# Mutating a minibinder against a universal stress protein

The target is a universal stress protein from Alteromonadaceae.

Target sequence: MSGYNRVLVAIDVFSNEHEAVVDKALAVAGSPTKINLIYVAYPQTNFEPYGLFLERDFSEEVREQAQKKLQGIADGHGIPRTHVQVAIGSAAEEIHEVAKKLGADLIVLGTHGQSGVQLLLGSTASSVLHGIECDLLAVKV

Starting binder sequence: HPSPSLEIEIDPDDPDVVIVRARDPDDELIELFLPFLEAWLNADSPENRPRMARLQRLLEERRAAN

The predicted pose of the binder on its target:
Amino acid sequence: MSGYNRVLVAIDVFSNEHEAVVDKALAVAGSPTKINLIYVAYPQTNFEPYGLFLERDFSEEVREQAQKKLQGIADGHGIPRTHVQVAIGSAAEEIHEVAKKLGADLIVLGTHGQSGVQLLLGSTASSVLHGIECDLLAVKV
Amino acid sequence: HPSPSLEIEIDPDDPDVVIVRARDPDDELIELFLPFLEAWLNADSPENRPRMARLQRLLEERRAAN
């Protein structure tokens, strides 16, 4: 008997450590059909750090790339293809919105990443904990 | 009428995970526990061990009060 019925897993698909996060979520959920995966991309319509304003919207390319990677992860674990989504925006806001829509009773986060927009428990977990309506599983990676 | 709460559970069989059991936690409670979570992530720093011990005592005292 698992304690959780709808699990939302927020992962960085461009990190090599996402498999550890998904594996722990599966162990806690007890079934891949309870797992939902999300990646939240930061909006990329402005390249302010370089003093340049590019006309191309990199958000759609990042979304498509992330979607393909997330689908591959889901397929590899038997997670339903309809349980995969990519959002653009603030990580905490998007995670809360999806968790509420799903009726999630657990949110799973990794604590490290490799892509320079990585989540540390102190930054992302802090933001997600404010306003949280369910349990959180933090995976040290 | 459930009470606001935030409980931290460390799995003794899996040191790489922590479960935070949340029930409508207010911002003050969250801010109290964030340094503990950060210290756990950066574990085995000598400067963080006393901080971890103090936070653990606060969690036990809060449970005992309820």

All structures and outcomes here are predictions from a structural model, plausible but never checked by measurement.

## The first helix and the loop before strand 2

The first candidate changes the binder's aspartate 27 to proline, glutamate 31 to arginine and glutamate 38 to alanine. It is inferior by the score to its parent, the starting design, and cannot be placed reliably on the target. In the parent, Asp27 rests against target His130, Glu31 hydrogen-bonds to that histidine, and Glu38 grazes target Gly122. Disturbing the His130 contacts may matter, but the mutations cannot be judged separately.

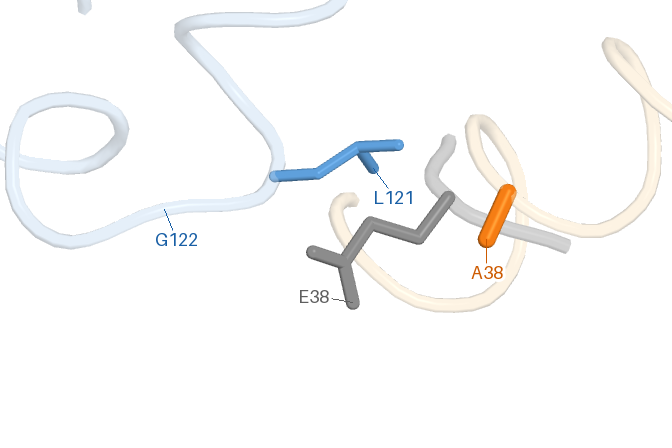
Glutamate 38 to alanine near target Leu121 and Gly122, with the old side chain gray, the new one orange and target residues blue. Each close-up shows one of several predicted models, with close polar atoms joined by dashes; the discussion ignores those that don't recur across predictions.

Leucine 41 to glycine leaves the score about level, so the parent stays. The leucine lies against target Thr111 and Leu121, whereas glycine only brushes target Lys140. Elsewhere some polar contacts disappear, and the salt bridge to target Lys24 passes from binder Asp14 to Asp11. The leucine's packing seems dispensable here.

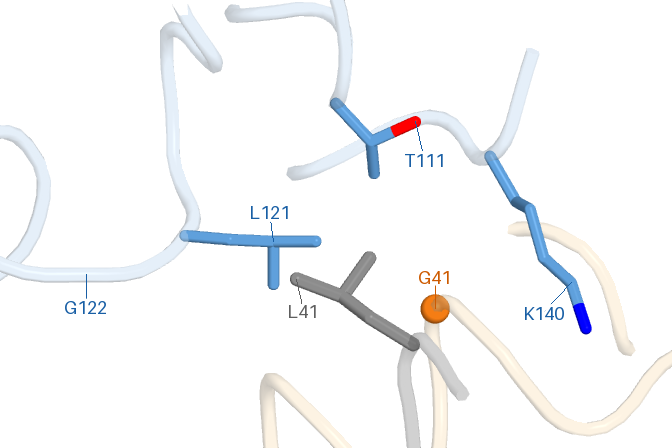
Leucine 41 to glycine, with target Thr111, Leu121, Gly122 and Lys140.

Aspartate 16 to isoleucine, leucine 37 to isoleucine and glutamate 38 to isoleucine together give an inferior candidate, with an uncertain binding position. The parent's Asp16 shares a backbone hydrogen bond with target Lys140, and its Leu37 meets target Leu121. Isoleucine branches close to the backbone, which may suit the loop or helix poorly.

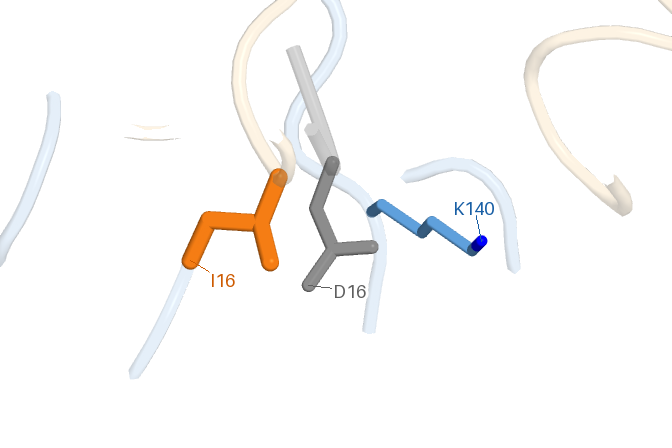
Aspartate 16 to isoleucine beside target Lys140.

## Strand 2 and the neighboring helix

With arginine 21 to histidine, the candidate is superior by the score and becomes the parent. On the binder's second strand, arginine forms a salt bridge with target Asp135 and a hydrogen bond with target Tyr4. Histidine gives up both but still lies against Asp135 and hydrogen-bonds to it. A shorter, less flexible partner may suit this aspartate better.

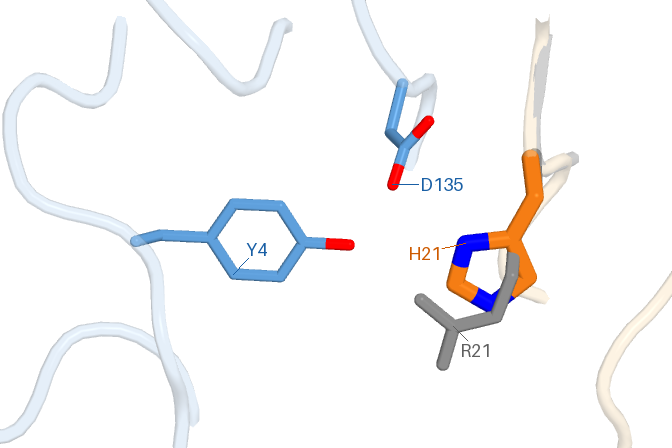
Arginine 21 to histidine, with target Tyr4 and Asp135.

Combining aspartate 16 to glutamine, valine 18 to tryptophan and leucine 41 to tryptophan is far inferior, and the model finds no dependable arrangement. In the parent, binder residues 16 and 18 pair through their backbones with target Lys140 and Ala138. Bulky indole rings at 18 and 41 could crowd this pairing.

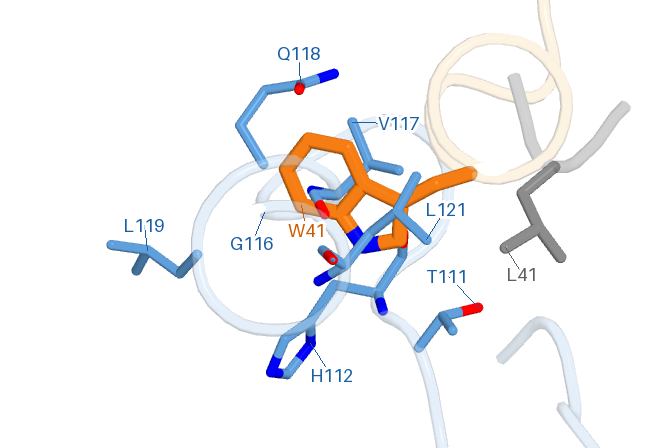
Leucine 41 to tryptophan, laid onto the parent's pose, near target Thr111, His112 and Leu121.

The next candidate carries isoleucine 19 to glutamate, isoleucine 30 to valine and leucine 37 to alanine. By the score it is far inferior, and its placement is unresolved. The parent's Ile19 covers target Leu137, and its Ile30 meets target Leu129 and His130. Putting a charge against a leucine while shrinking the helix's nonpolar face probably costs hydrophobic burial.

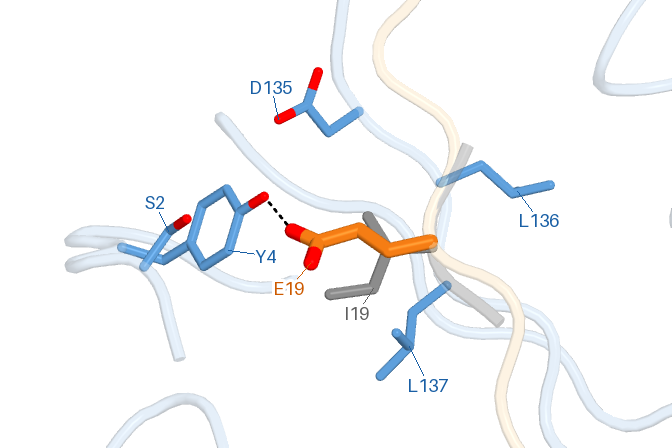
Isoleucine 19 to glutamate, with target Tyr4, Asp135 and Leu137.

Leucine 34 to glutamate proves superior and is carried forward. Leucine simply rests against target Ser126, while glutamate accepts a hydrogen bond from it, a likely better match for a hydroxyl group. The gain comes even though binder Asp27 and Glu31 lose their hold on target His130, and Ala22 loses its backbone bond to target Asp135.

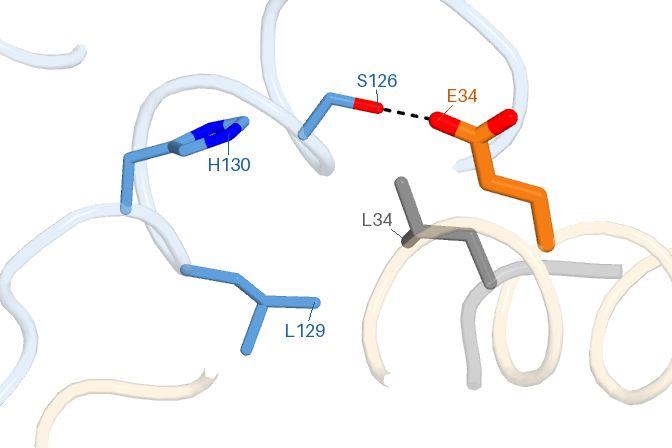
Leucine 34 to glutamate, with target Ser126, Leu129 and His130.

Isoleucine 19 to leucine, paired with aspartate 24 to asparagine, yields a superior candidate and a new parent. Leu19 keeps the contact with target Leu137 and also reaches target Met1 and Tyr4, while binder Glu9, Asp11 and Val17 gather around Met1. Asn24 retains the aspartate's backbone bond to target Ile132. The broader packing is a plausible cause, though removing a charge could also contribute.

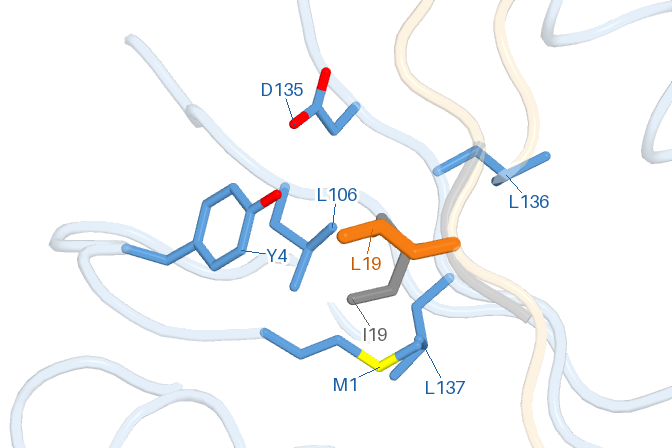
Isoleucine 19 to leucine, with target Met1, Tyr4, Leu106 and Leu137.

Proline 15 to isoleucine, valine 17 to lysine and leucine 19 to tyrosine make a far inferior candidate, with no trustworthy complex. The parent's Val17 sits against target Met1 and Lys24, so a lysine there may meet a like charge. Tyrosine may be too large for the site of Leu19, and losing the proline could loosen the binder's loop.

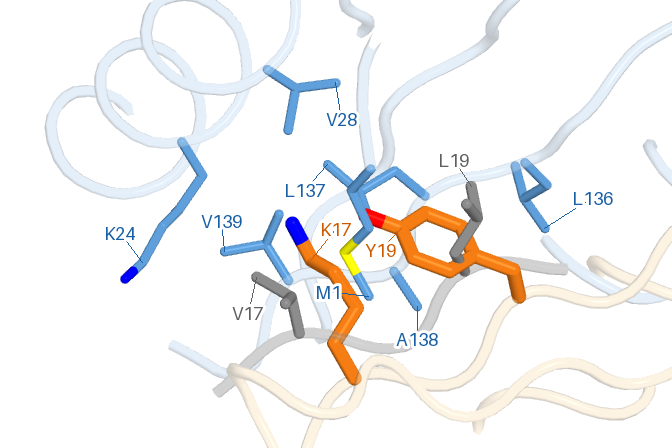
Leucine 19 to tyrosine and valine 17 to lysine, laid onto the parent's pose, near target Met1, Lys24 and Leu137.

## The amino-terminal segment and the helix face

Glutamate 9 to tyrosine, asparagine 24 to glutamine and leucine 41 to tyrosine are jointly inferior by the score. Tyr41 adds target His112 to the leucine's contacts. However, Tyr9 lets go of target Met1, as do binder Asp11 and Val17, and Gln24 loses the backbone bond to target Ile132. These losses may outweigh the added packing.

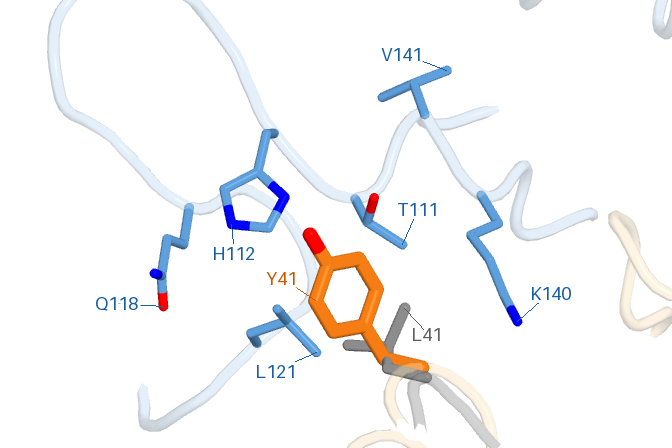
Leucine 41 to tyrosine, with target Thr111, His112, Leu121 and Lys140.

A candidate with histidine 1 to phenylalanine and aspartate 11 to glycine is inferior. Neither residue at binder position 1 holds a lasting contact. Asp11 leans on target Met1, which glycine hardly reaches, and binder Glu9 also slips off it. Lost packing or a floppier loop could be responsible.

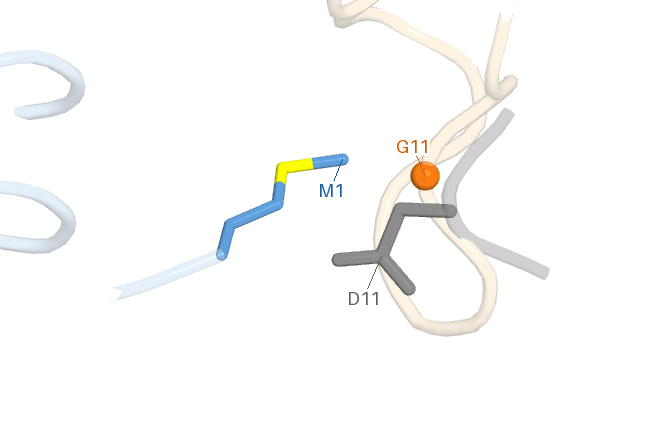
Aspartate 11 to glycine beside target Met1.

The score is essentially unchanged by isoleucine 30 to leucine, and the parent is kept. Isoleucine touches target Ser126, Leu129 and His130, while leucine keeps only Leu129. That nonpolar contact may be the one that counts.

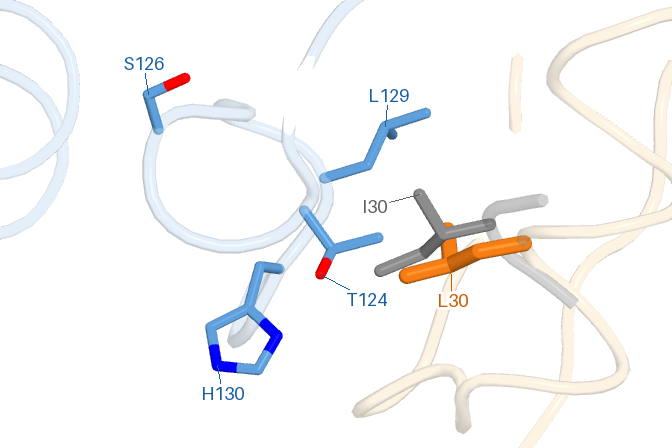
Isoleucine 30 to leucine, with target Ser126, Leu129 and His130.

Aspartate 27 to asparagine, glutamate 34 to aspartate and leucine 37 to alanine produce a far inferior candidate that the model cannot position with confidence. The parent's Asp27 only skims target His130, but its Glu34 hydrogen-bonds to target Ser126 and its Leu37 meets target Leu121. Shortening both of the latter side chains may leave the helix short of its partners.

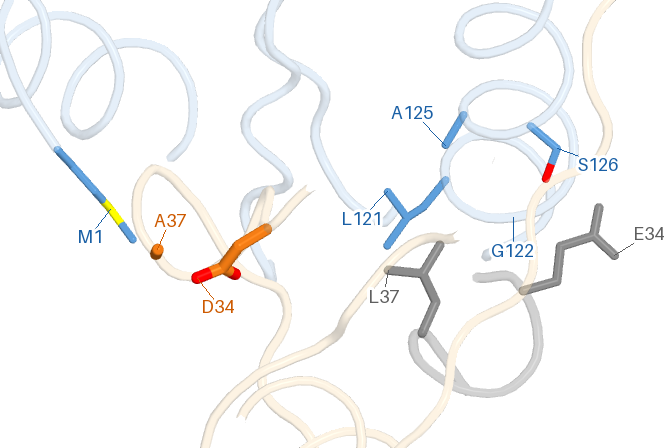
Leucine 37 to alanine and glutamate 34 to aspartate, laid onto the parent's pose, near target Leu121 and Ser126.

Histidine 1 to asparagine is neither superior nor inferior, and is not adopted. The binder's first residue has no persistent contact with the target in either form.

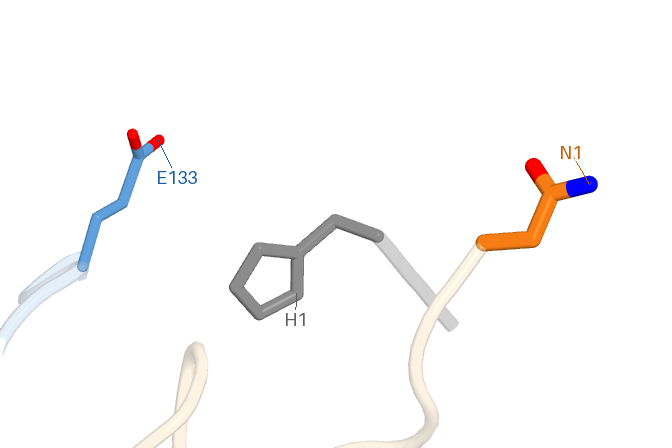
Histidine 1 to asparagine, with target Glu133.

## Along strand 2 and into the helix

Alanine 22 to asparagine is far inferior by the score. Alanine sits lightly against target Leu129 and the stretch from Ile132 to Asp135. Asparagine hydrogen-bonds to the target backbone at Leu129, Ile132 and Cys134, so its own contacts do not explain the drop. Binder Pro25 loses target Leu129, and Glu9 and Asp11 lose target Met1, suggesting that the larger side chain shifts the binder.

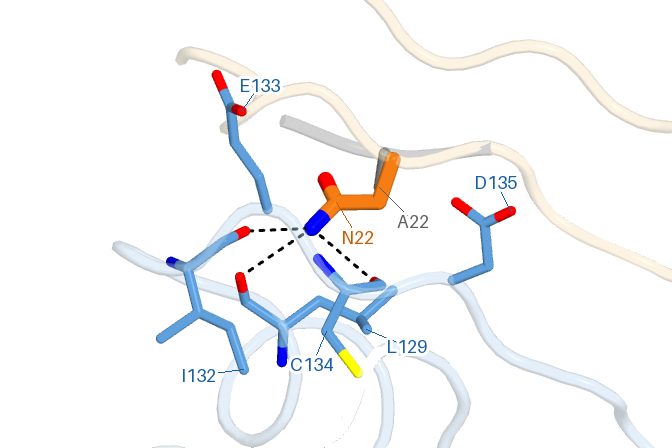
Alanine 22 to asparagine, with target Leu129, Ile132, Cys134 and Asp135.

Changing proline 25 to serine gives an inferior result. In the loop after strand 2, the proline ring nestles against target Leu129 and Ile132, while serine keeps no stable contact. A small polar residue probably supplies neither the nonpolar surface nor the stiffness.

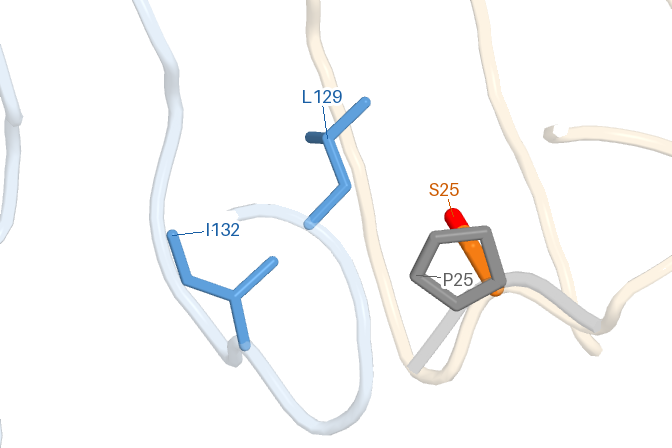
Proline 25 to serine, with target Leu129 and Ile132.

Leucine 19 to methionine is inferior to the parent. Methionine keeps target Tyr4 and Leu137 but exchanges Met1 for Leu106, and binder Glu9, Asp11 and Val17 all release Met1 too. A new salt bridge from binder Asp16 to target Lys140 apparently does not compensate. Leucine's branched shape may hold this cluster together better.

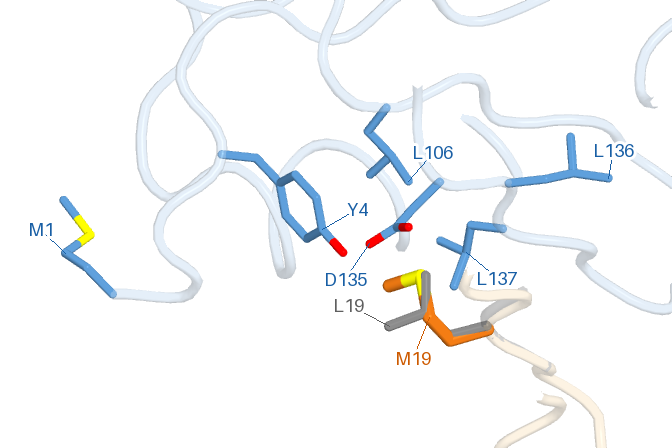
Leucine 19 to methionine, with target Met1, Tyr4, Leu106 and Leu137.

Glutamate 31 to arginine, phenylalanine 33 to tryptophan and leucine 37 to glutamate form a superior candidate, which becomes the parent. Phenylalanine rests on target Leu129, and tryptophan extends across Ala125 and Ser126 as well. Glu37 gives up the leucine's contact with target Leu121, position 31 stays clear of the target, and binder Asp16 gains a salt bridge to target Lys140. The broader ring is a likely contributor, but it is not tested alone.

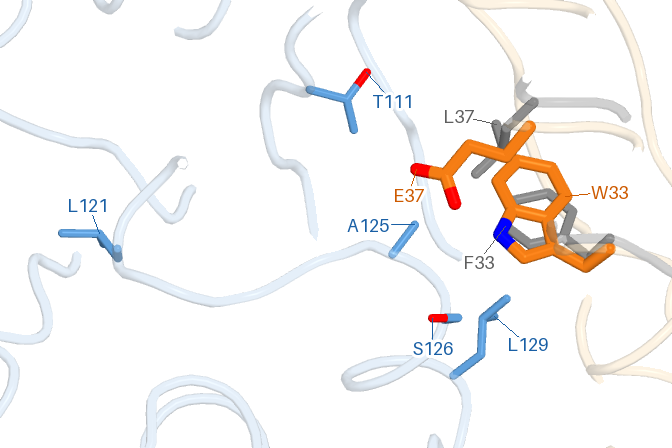
Phenylalanine 33 to tryptophan and leucine 37 to glutamate, with target Leu121, Ala125, Ser126 and Leu129.

Valine 17 to isoleucine, proline 35 to glutamate and alanine 64 to leucine are together superior by the score and are kept. Ile17 retains target Lys24 and Leu137 and trades Val139 for Met1. Binder Trp33 gains target Ala138, while the Asp16 salt bridge disappears. Positions 35 and 64 lie away from the target, although removing a proline could steady the first helix, so the credit remains uncertain.

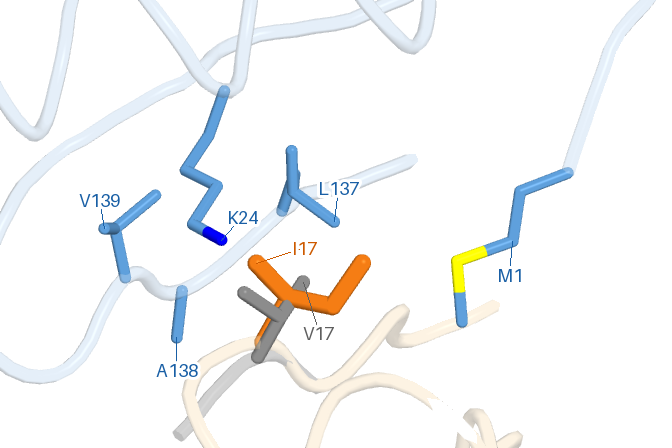
Valine 17 to isoleucine, with target Met1, Lys24, Leu137 and Val139.

## The assembled interface

This last candidate is the best overall, far superior to the start by the score, and its predicted interface is confident.

Final binder sequence: HPSPSLEIEIDPDDPDIVLVHARNPDDELIRLWEEFEEAWLNADSPENRPRMARLQRLLEERRLAN

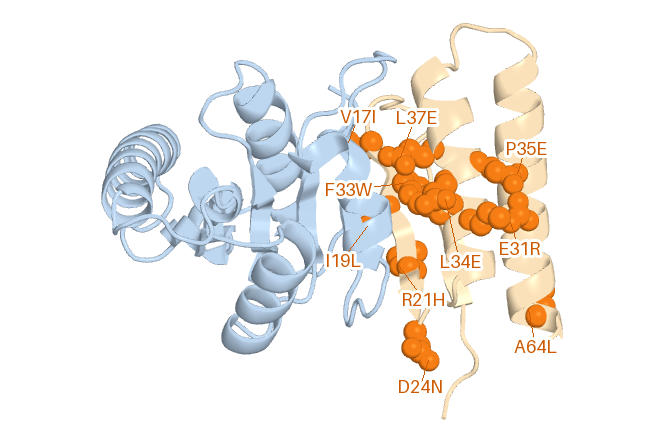
The final complex, target pale blue and binder pale orange, with side chains that differ from the start as orange spheres.

The predictions favor a binder strand whose residues 16, 18 and 20 pair through the backbone with target Lys140, Ala138 and Leu136. Along it, they favor medium-sized, branched nonpolar side chains, Ile17 and Leu19, against target Met1 and Leu137. Histidine is preferred to arginine at 21, opposite target Asp135. Binder Glu9 and Asp11 flank Met1, and Asp14 pairs with target Lys24.

Beyond the strand, the model favors a small Ala22, Pro25 against target Ile132, and isoleucine or leucine at 30 against target Leu129. The best design spreads Trp33 over target Ala125, Leu129 and Ala138, offers Glu34 to target Ser126, and rests Trp40 on target residues 138 to 140. Position 41 tolerates glycine.

The predictions argue against asparagine at 22, serine at 25 and methionine at 19. Less certainly, since these mutations appear only in combinations, they discourage charged or aromatic replacements at 17 to 19, glycine at 11, and shortening positions 34 and 37 together.